An acidic protein surface presents a binder with a problem of compensation: carboxylates give up their water reluctantly, yet the nonpolar side chains among them are best covered closely. The target here, an acyl carrier protein from Actinomycetes, offered such a mixture along its helices and adjoining loops. All structures and outcomes described here were predicted by computation, and none was measured.

Target sequence: MAYSEKEILDGLAEIIDEIAGVPAAEVTPEKSFVDDLDIDSLSMVEIAVAAQDKFGVEIPDDQLKDLKTVQDVINYIQK

Starting antibody Fv: VH: EVQLVQSGAEVKKPGESLKISCKASGYIFDIPGNGWVRQMPGKGLEWMGIIYPSISHTRYSPSFQGQVTISADKSISTAYLQWSSLKASDTAMYYCARQGKKKKSFQYWGQGTLVTVSS VL: DIQMTQSPSSLSASVGDRVTITCQASQDEEIYLNWYQQKPGKAPKLLIYDASNLGTGVPSRFSGSGSGTDFTLTISSLQPEDIATYYCQQFSLNLPWTFGQGTKVEIK

The predicted pose of the binder on its target:
Amino acid sequence: MAYSEKEILDGLAEIIDEIAGVPAAEVTPEKSFVDDLDIDSLSMVEIAVAAQDKFGVEIPDDQLKDLKTVQDVINYIQK
Amino acid sequence: EVQLVQSGAEVKKPGESLKISCKASGYIFDIPGNGWVRQMPGKGLEWMGIIYPSISHTRYSPSFQGQVTISADKSISTAYLQWSSLKASDTAMYYCARQGKKKKSFQYWGQGTLVTVSS
Amino acid sequence: DIQMTQSPSSLSASVGDRVTITCQASQDEEIYLNWYQQKPGKAPKLLIYDASNLGTGVPSRFSGSGSGTDFTLTISSLQPEDIATYYCQQFSLNLPWTFGQGTKVEIK
């Protein structure tokens, strides 16, 4: 069960838009969740849970804090 | 202005199924979270769960996990709360509540649906 | 679970009185704290969001304050239409997003 980078990006953009209200078009791989997209901690947890459900992965809380950019999450999901 | 209109009061017997609805109407932007809140007779408010319809993602309070199903039909701006087998202890007022632009509060509330479960 | 404890459970005050209701969280987590008003027979209405921000159409006699685990709702001059039960509610990283048990406000 492998997702392409594009599939992951598109899914993440949709999730971030629904949960945090950031337009999907603004969600690009180099964007930082905090610095570029202004996503708070509560929204980040909900985004992570939704991403785990959609892509069939687990992102433990202690690893989530190390995922700073959209690309970091893409890389994590592709492992 | 956003209005949440819930389905009408229900009188049921233990063991019956039930699905109640909450329809958003008026001038609607995409409102992300649709929550459900229980209020037992003479008691306080209890958060049951929330659905994010665009991504079909649902979160439940542990107290309600496995007890109810929360769902939505985005095409008609409607969220649902359903039971497969009602108990007398399910007798309560049920409110739907939606998040506003400030995602960390319930800005919009339905009028409530009274569910009475008795033999 | 984060328990939200309101004080007092009920109160009776005169028109014009300053009323203070407190809400305390059982854990020191990052909490987004809201206050709701529920008049008899009606749905709840958002009064205060994120501890201190006034909801749409809410009279200026209502105010909220606090941070960490301790939050306060204040009615500077109680009015007859303020008869209601008031609930705090927390949004935090941990589910469930719990309500306080409520504070019933009555007029003497």

Residues are numbered sequentially along each chain, and binder residues are marked heavy or light. Initially, heavy CDR-H2 lay against the target's Glu14, Ile15, Glu18 and Ile19 and reached its Glu46, Val49, Ala50 and Asp53. CDR-H3 met target Asp40, and the light chain covered target Leu42 and Val45. Each round was compared with the parent sequence, the best design up to that point.

## Round 1: heavy 104

When heavy Lys104His was introduced into CDR-H3, predicted binding improved greatly. Lysine had formed a salt bridge with target Asp40 and touched Leu42; histidine hydrogen-bonded to Asp40 and lay against both. Heavy Tyr52 also gained contact with target Ile19, and light Tyr32 with Asp40. A compact polar ring may suit this boundary between charged and nonpolar surface better than a flexible cation. The mutation was kept.

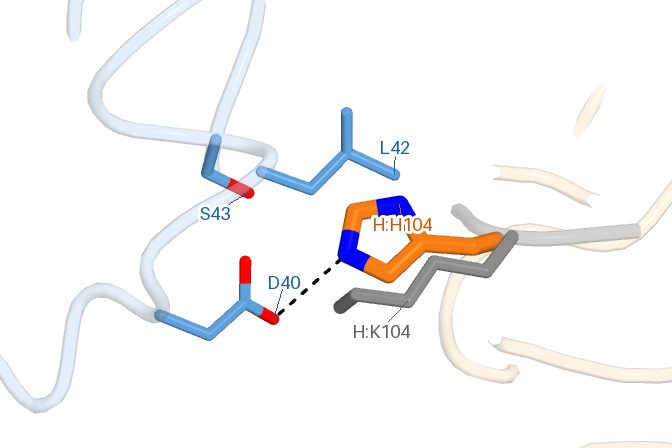
Heavy Lys104His, with the old side chain gray, the new one orange, and target Asp40, Leu42 and Ser43 blue. These views use one predicted model apiece and draw its polar contacts as dashes; the text follows the consensus of the predictions, so the two can differ.

## Round 2: heavy 52 and 59

The binder bearing heavy Tyr52Pro and Arg59Lys, both in CDR-H2, was predicted to bind far worse than the parent sequence. No reliable arrangement of the complex emerged. Tyrosine had covered target Glu18 and Ile19, while arginine paired with Glu46 and touched Val49. Proline lacks the aromatic face and lysine the broad guanidinium group, so either could have been responsible.

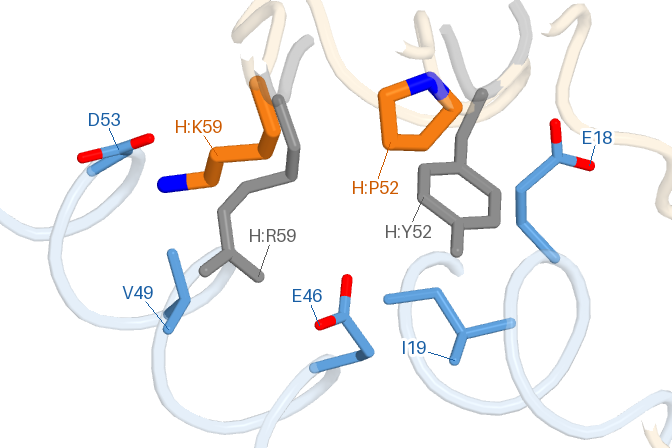
Heavy Tyr52Pro and Arg59Lys, overlaid on the earlier pose near target Glu18, Ile19, Glu46 and Val49.

## Round 3: heavy 104 and light 93

With heavy His104Arg and light Leu93His, modelled engagement with the target faded sharply. The binder could not be placed with confidence. Heavy His104 had met target Asp40 and Leu42, and light Leu93, in CDR-L3, had covered Ser41, Leu42 and Val45. Both replacements plausibly made the surroundings of Leu42 too polar.

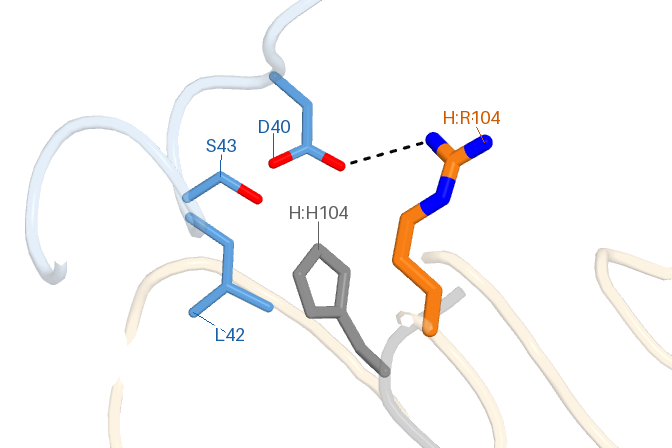
Heavy His104Arg beside target Asp40, Leu42 and Ser43.

## Round 4: heavy 52

After heavy Tyr52Lys, the binder was expected to bind much more loosely. Its position became uncertain, this time through a single mutation. Although a cation might seem a natural partner for target Glu18, it apparently could not replace the ring that had rested against Glu18 and Ile19.

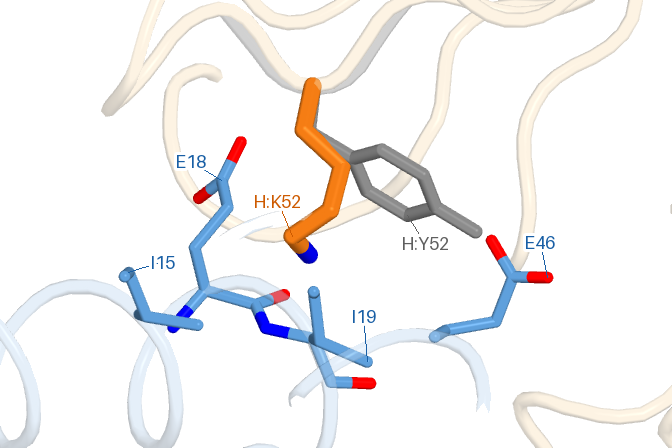
Heavy Tyr52Lys, overlaid on the earlier pose near target Ile15, Glu18, Ile19 and Glu46.

## Round 5: heavy 52 and light 97

When heavy Tyr52Leu and light Trp97Thr entered the parent sequence, predicted binding weakened severely. The modelled complex was unreliable. The tyrosine's contacts with target Glu18 and Ile19 and the CDR-L3 tryptophan's with Glu46 had both come from broad rings. Smaller side chains probably left gaps, though their separate costs were unresolved.

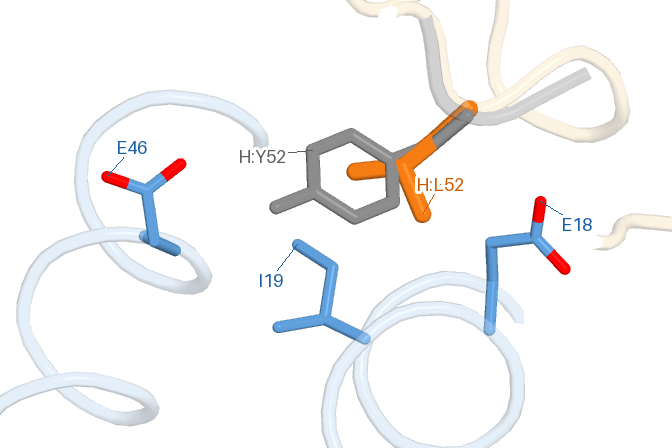
Heavy Tyr52Leu, overlaid on the earlier pose near target Glu18, Ile19 and Glu46.

## Round 6: light 30

The binder bearing light Glu30Gly in CDR-L1 was expected to hold the target less well than the parent sequence. Glutamate had hydrogen-bonded to target Ser41; glycine made no lasting contact, and the binder shifted. Even against an acidic protein, a carboxylate can evidently be useful where it meets a hydroxyl.

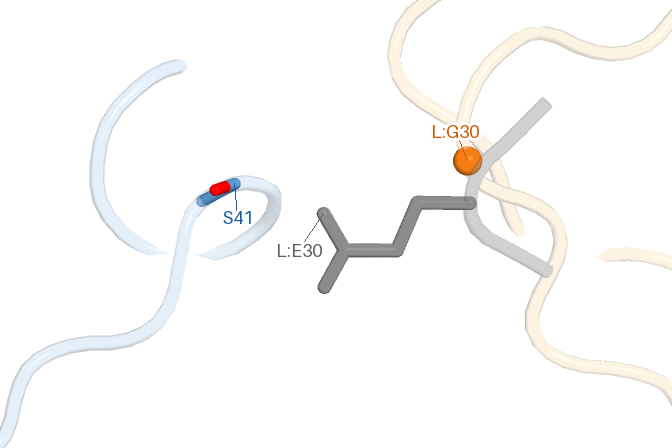
Light Glu30Gly beside target Ser41.

## Round 7: heavy 59 and light 30

With heavy Arg59Ile and light Glu30Lys, computed engagement fell steeply. No dependable binding geometry was found. Isoleucine could not reproduce the arginine's salt bridge to target Glu46, and lysine replaced the hydrogen-bond acceptor facing Ser41. Either change might have mattered.

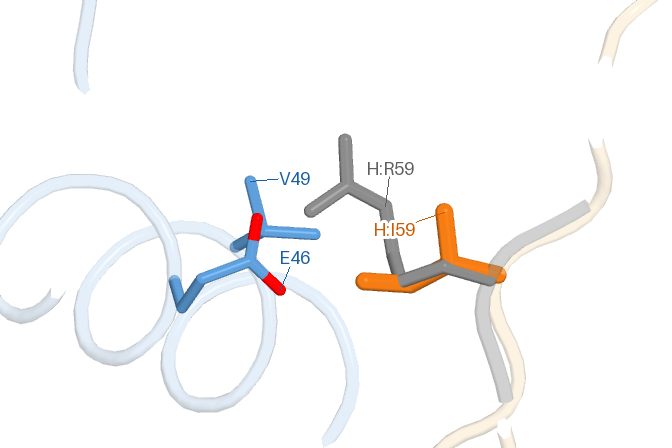
Heavy Arg59Ile, overlaid on the earlier pose near target Glu46 and Val49.

## Round 8: heavy 99 and 102

After heavy Gln99Arg and Lys102Gly in CDR-H3, the binder was predicted to bind more tightly. Neither original residue had held a steady contact. Arg99 now formed a salt bridge with target Glu46, and Gly102 grazed Ile19, Ala20 and Gly21. Heavy Tyr52 gained a hydrogen bond to Glu46, heavy His57 closer contact with Asp53, and heavy Lys101 contact with Asp17. Heavy Ser54 gave up part of its hold on Glu18, and light Tyr32 left Asp40.

The pair seemed to move positive charge to where it had a partner while letting the loop approach the target. Both were carried forward, their individual contributions unknown.

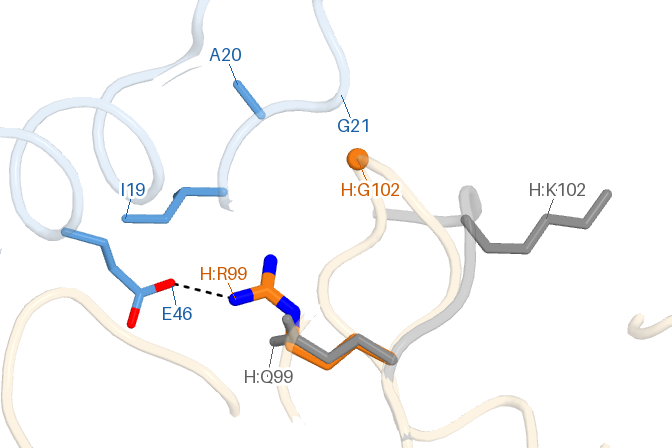
Heavy Gln99Arg and Lys102Gly near target Ile19, Ala20, Gly21 and Glu46, with the old binder overlaid on the new pose.

## Round 9: light 92 and 93

When light Ser92Gly and Leu93Asp were introduced, predicted binding weakened. Position 92 only brushed target Leu42 before and after, but aspartate merely skimmed Ser41, Leu42 and Val45, which leucine had covered. A charge facing nonpolar surface was the likelier cause, and a new hydrogen bond from light Tyr32 to target Asp40 did not compensate.

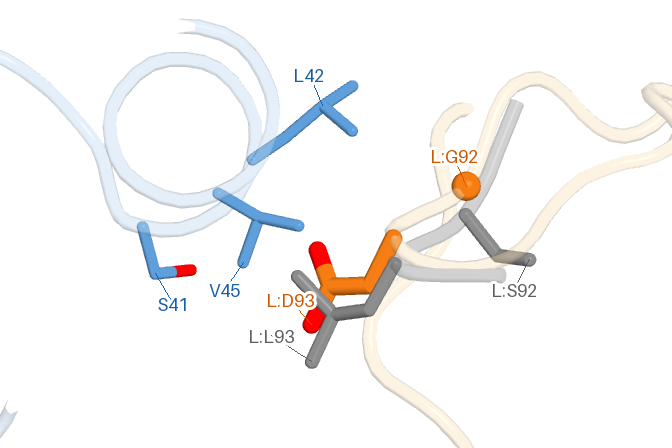
Light Ser92Gly and Leu93Asp beside target Ser41, Leu42 and Val45.

## Round 10: heavy 53 and 55

The binder bearing heavy Pro53Glu and Ile55Val was predicted to bind less well than the parent sequence. Where proline had lightly touched target Glu18, glutamate brought a like charge close. Valine retained the isoleucine's contacts with target Glu14 and Ile15 but lost Glu18 and Ile19. Repulsion and reduced coverage could both have contributed.

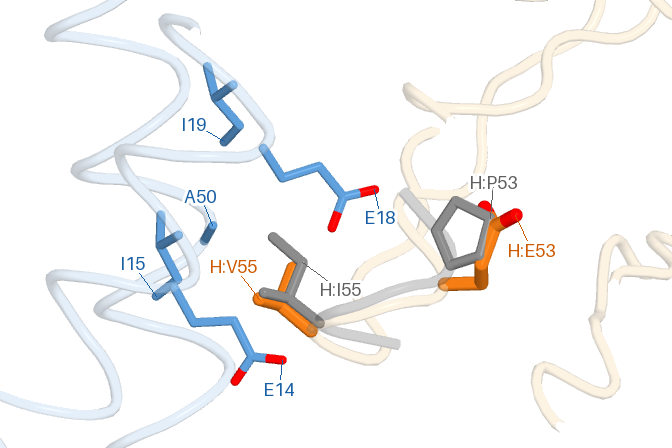
Heavy Pro53Glu and Ile55Val near target Glu14, Ile15, Glu18 and Ile19.

## Round 11: heavy 102

The heavy Gly102Pro variant's modelled engagement diminished. Glycine's light contact with target Ile19, Ala20 and Gly21 disappeared, as did that of heavy Lys101 with Asp17. Proline restricts the backbone and has no amide hydrogen, which may have prevented the loop's close approach.

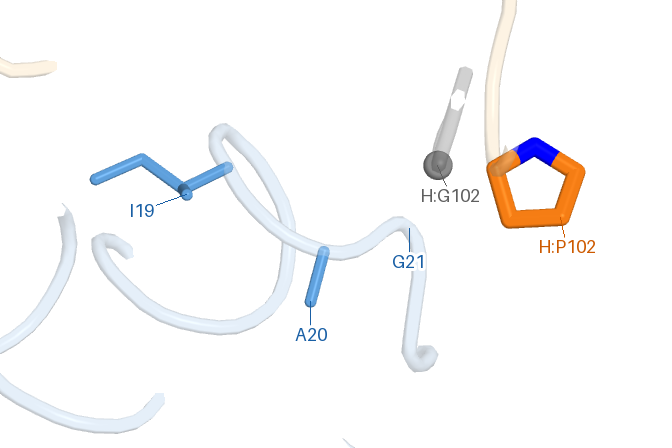
Heavy Gly102Pro near target Ile19, Ala20 and Gly21.

## Round 12: heavy 54 and light 32

After heavy Ser54Phe and light Tyr32Gln, the binder was expected to hold the target more loosely. Phenylalanine rested against target Glu18 without the serine's hydrogen bond. Glutamine bonded to target Asp40 but abandoned the tyrosine's contact with Leu42, and heavy His104 lost its packing against Asp40. Each mutation arguably exchanged a well-matched interaction for a poorer one.

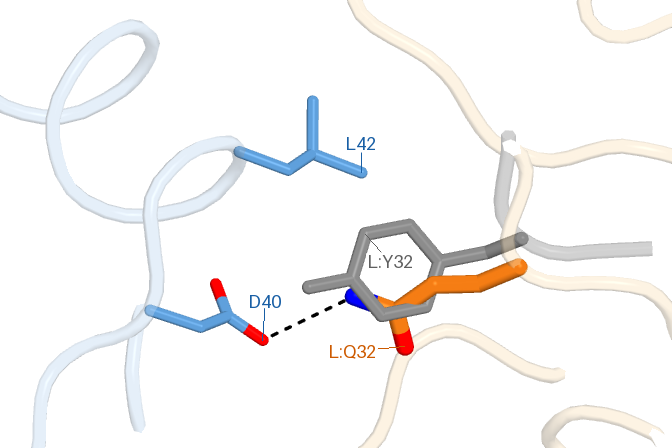
Light Tyr32Gln beside target Asp40 and Leu42.

## Round 13: heavy 102

When heavy Gly102Ala was introduced, predicted binding declined. Alanine lost touch with target Ile19, Ala20 and Gly21, while neighboring heavy Lys101 lost its salt bridge to Asp17 and its contact with Gly21. Since even a methyl group was unfavorable, the loop probably needed glycine's small size or backbone freedom.

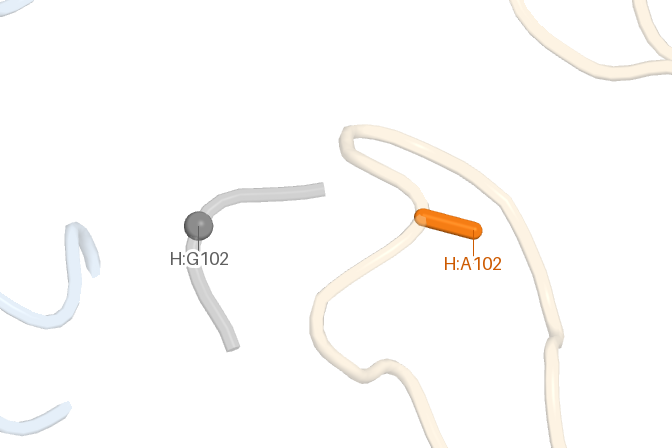
Heavy Gly102Ala, with the old binder overlaid on the new pose and no target residue near enough to draw.

## Round 14: heavy 57

The binder bearing heavy His57Tyr in CDR-H2 was expected to bind more weakly than the parent sequence. Tyrosine still covered target Val49, Ala50 and Asp53 but lacked the histidine's hydrogen bond to Asp53, and heavy Ile55 slipped from target Ile19. The smaller ring apparently placed its donor better.

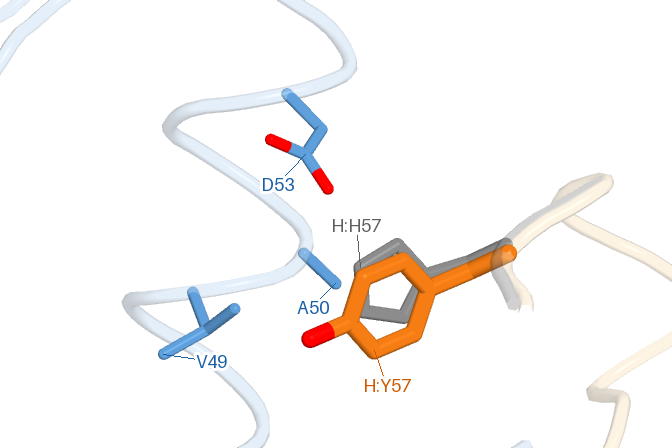
Heavy His57Tyr beside target Val49, Ala50 and Asp53.

## Round 15: heavy 32 and light 93

With heavy Pro32Ser and light Leu93Val, computed engagement intensified greatly. Proline, in CDR-H1, had simply leaned on target Glu18, whereas serine hydrogen-bonded to both its backbone and its side chain. Valine gave up target Ser41 but kept Leu42 and Val45. The new bonds offered the readiest explanation, although neither mutation was tested alone. Both were kept.

Heavy Lys101 lost its packing against target Asp17 here, as in several lower-ranked variants, so that contact was a poor guide to outcome.

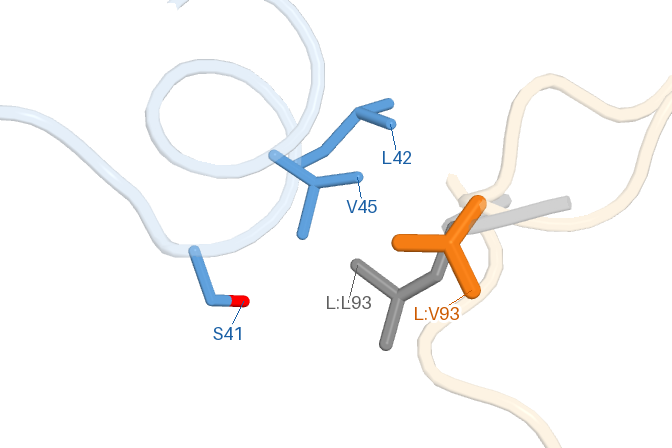
Light Leu93Val beside target Ser41, Leu42 and Val45.

## Round 16: heavy 52 and light 32

After heavy Tyr52Leu and light Tyr32Phe, the binder was predicted to bind far more loosely. Leucine only grazed target Ile19, forfeiting the tyrosine's contact with Glu18 and hydrogen bond to Glu46. The binder shifted, and heavy Ile55 left target Glu14, Ile15 and Glu18. Phenylalanine kept target Leu42 and added Asp40, making heavy 52 the more probable source of the loss.

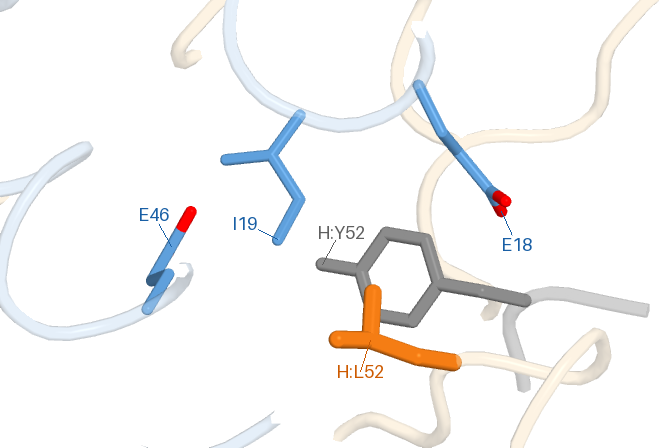
Heavy Tyr52Leu near target Glu18, Ile19 and Glu46.

## What the predictions favored

The best design came from round 15 and combined heavy Pro32Ser, Gln99Arg, Lys102Gly and Lys104His with light Leu93Val. It was predicted to bind far better than the starting antibody, through a confidently modelled interface.

Final sequence: VH: EVQLVQSGAEVKKPGESLKISCKASGYIFDISGNGWVRQMPGKGLEWMGIIYPSISHTRYSPSFQGQVTISADKSISTAYLQWSSLKASDTAMYYCARRGKGKHSFQYWGQGTLVTVSS VL: DIQMTQSPSSLSASVGDRVTITCQASQDEEIYLNWYQQKPGKAPKLLIYDASNLGTGVPSRFSGSGSGTDFTLTISSLQPEDIATYYCQQFSVNLPWTFGQGTKVEIK

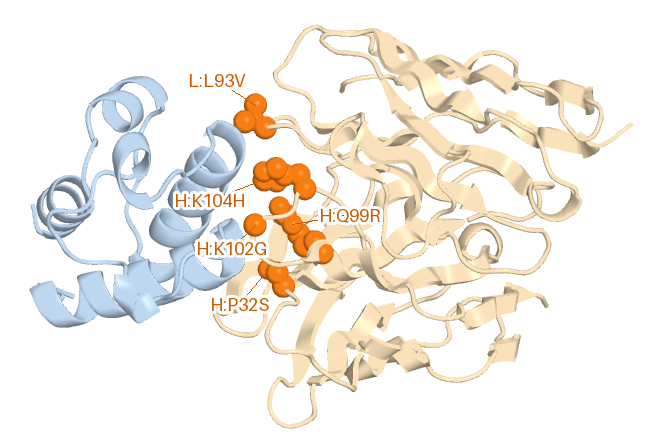
The final complex, with the target pale blue, the binder pale orange, and side chains that differ from the start shown as orange spheres.

The predictions favored well-placed hydrogen-bond donors for the target's carboxylates: heavy Ser32 and Ser54 at Glu18, heavy His57 at Asp53, and heavy His104 at Asp40. Salt bridges ran from heavy Arg99 to target Glu46 and from heavy Lys101 to Asp17. Heavy Tyr52 spanned Glu18 and Glu46, and every variant replacing it fared far worse. Heavy Gly102, whose backbone ultimately bonded to that of target Ile19, was preferred to proline or alanine.

Nonpolar coverage came from heavy Ile55 at target Ile15, and from light Tyr32 and Val93 around Leu42 and Val45. Heavy Arg59, by then touching only target Val49, and light Trp97, against Glu46, had been changed only in pairs, leaving their importance less certain. Light Glu30 was worth keeping opposite target Ser41.

The results argued against an acid beside target Glu18, a polar side chain at light 93, and positive charge added without regard to fit.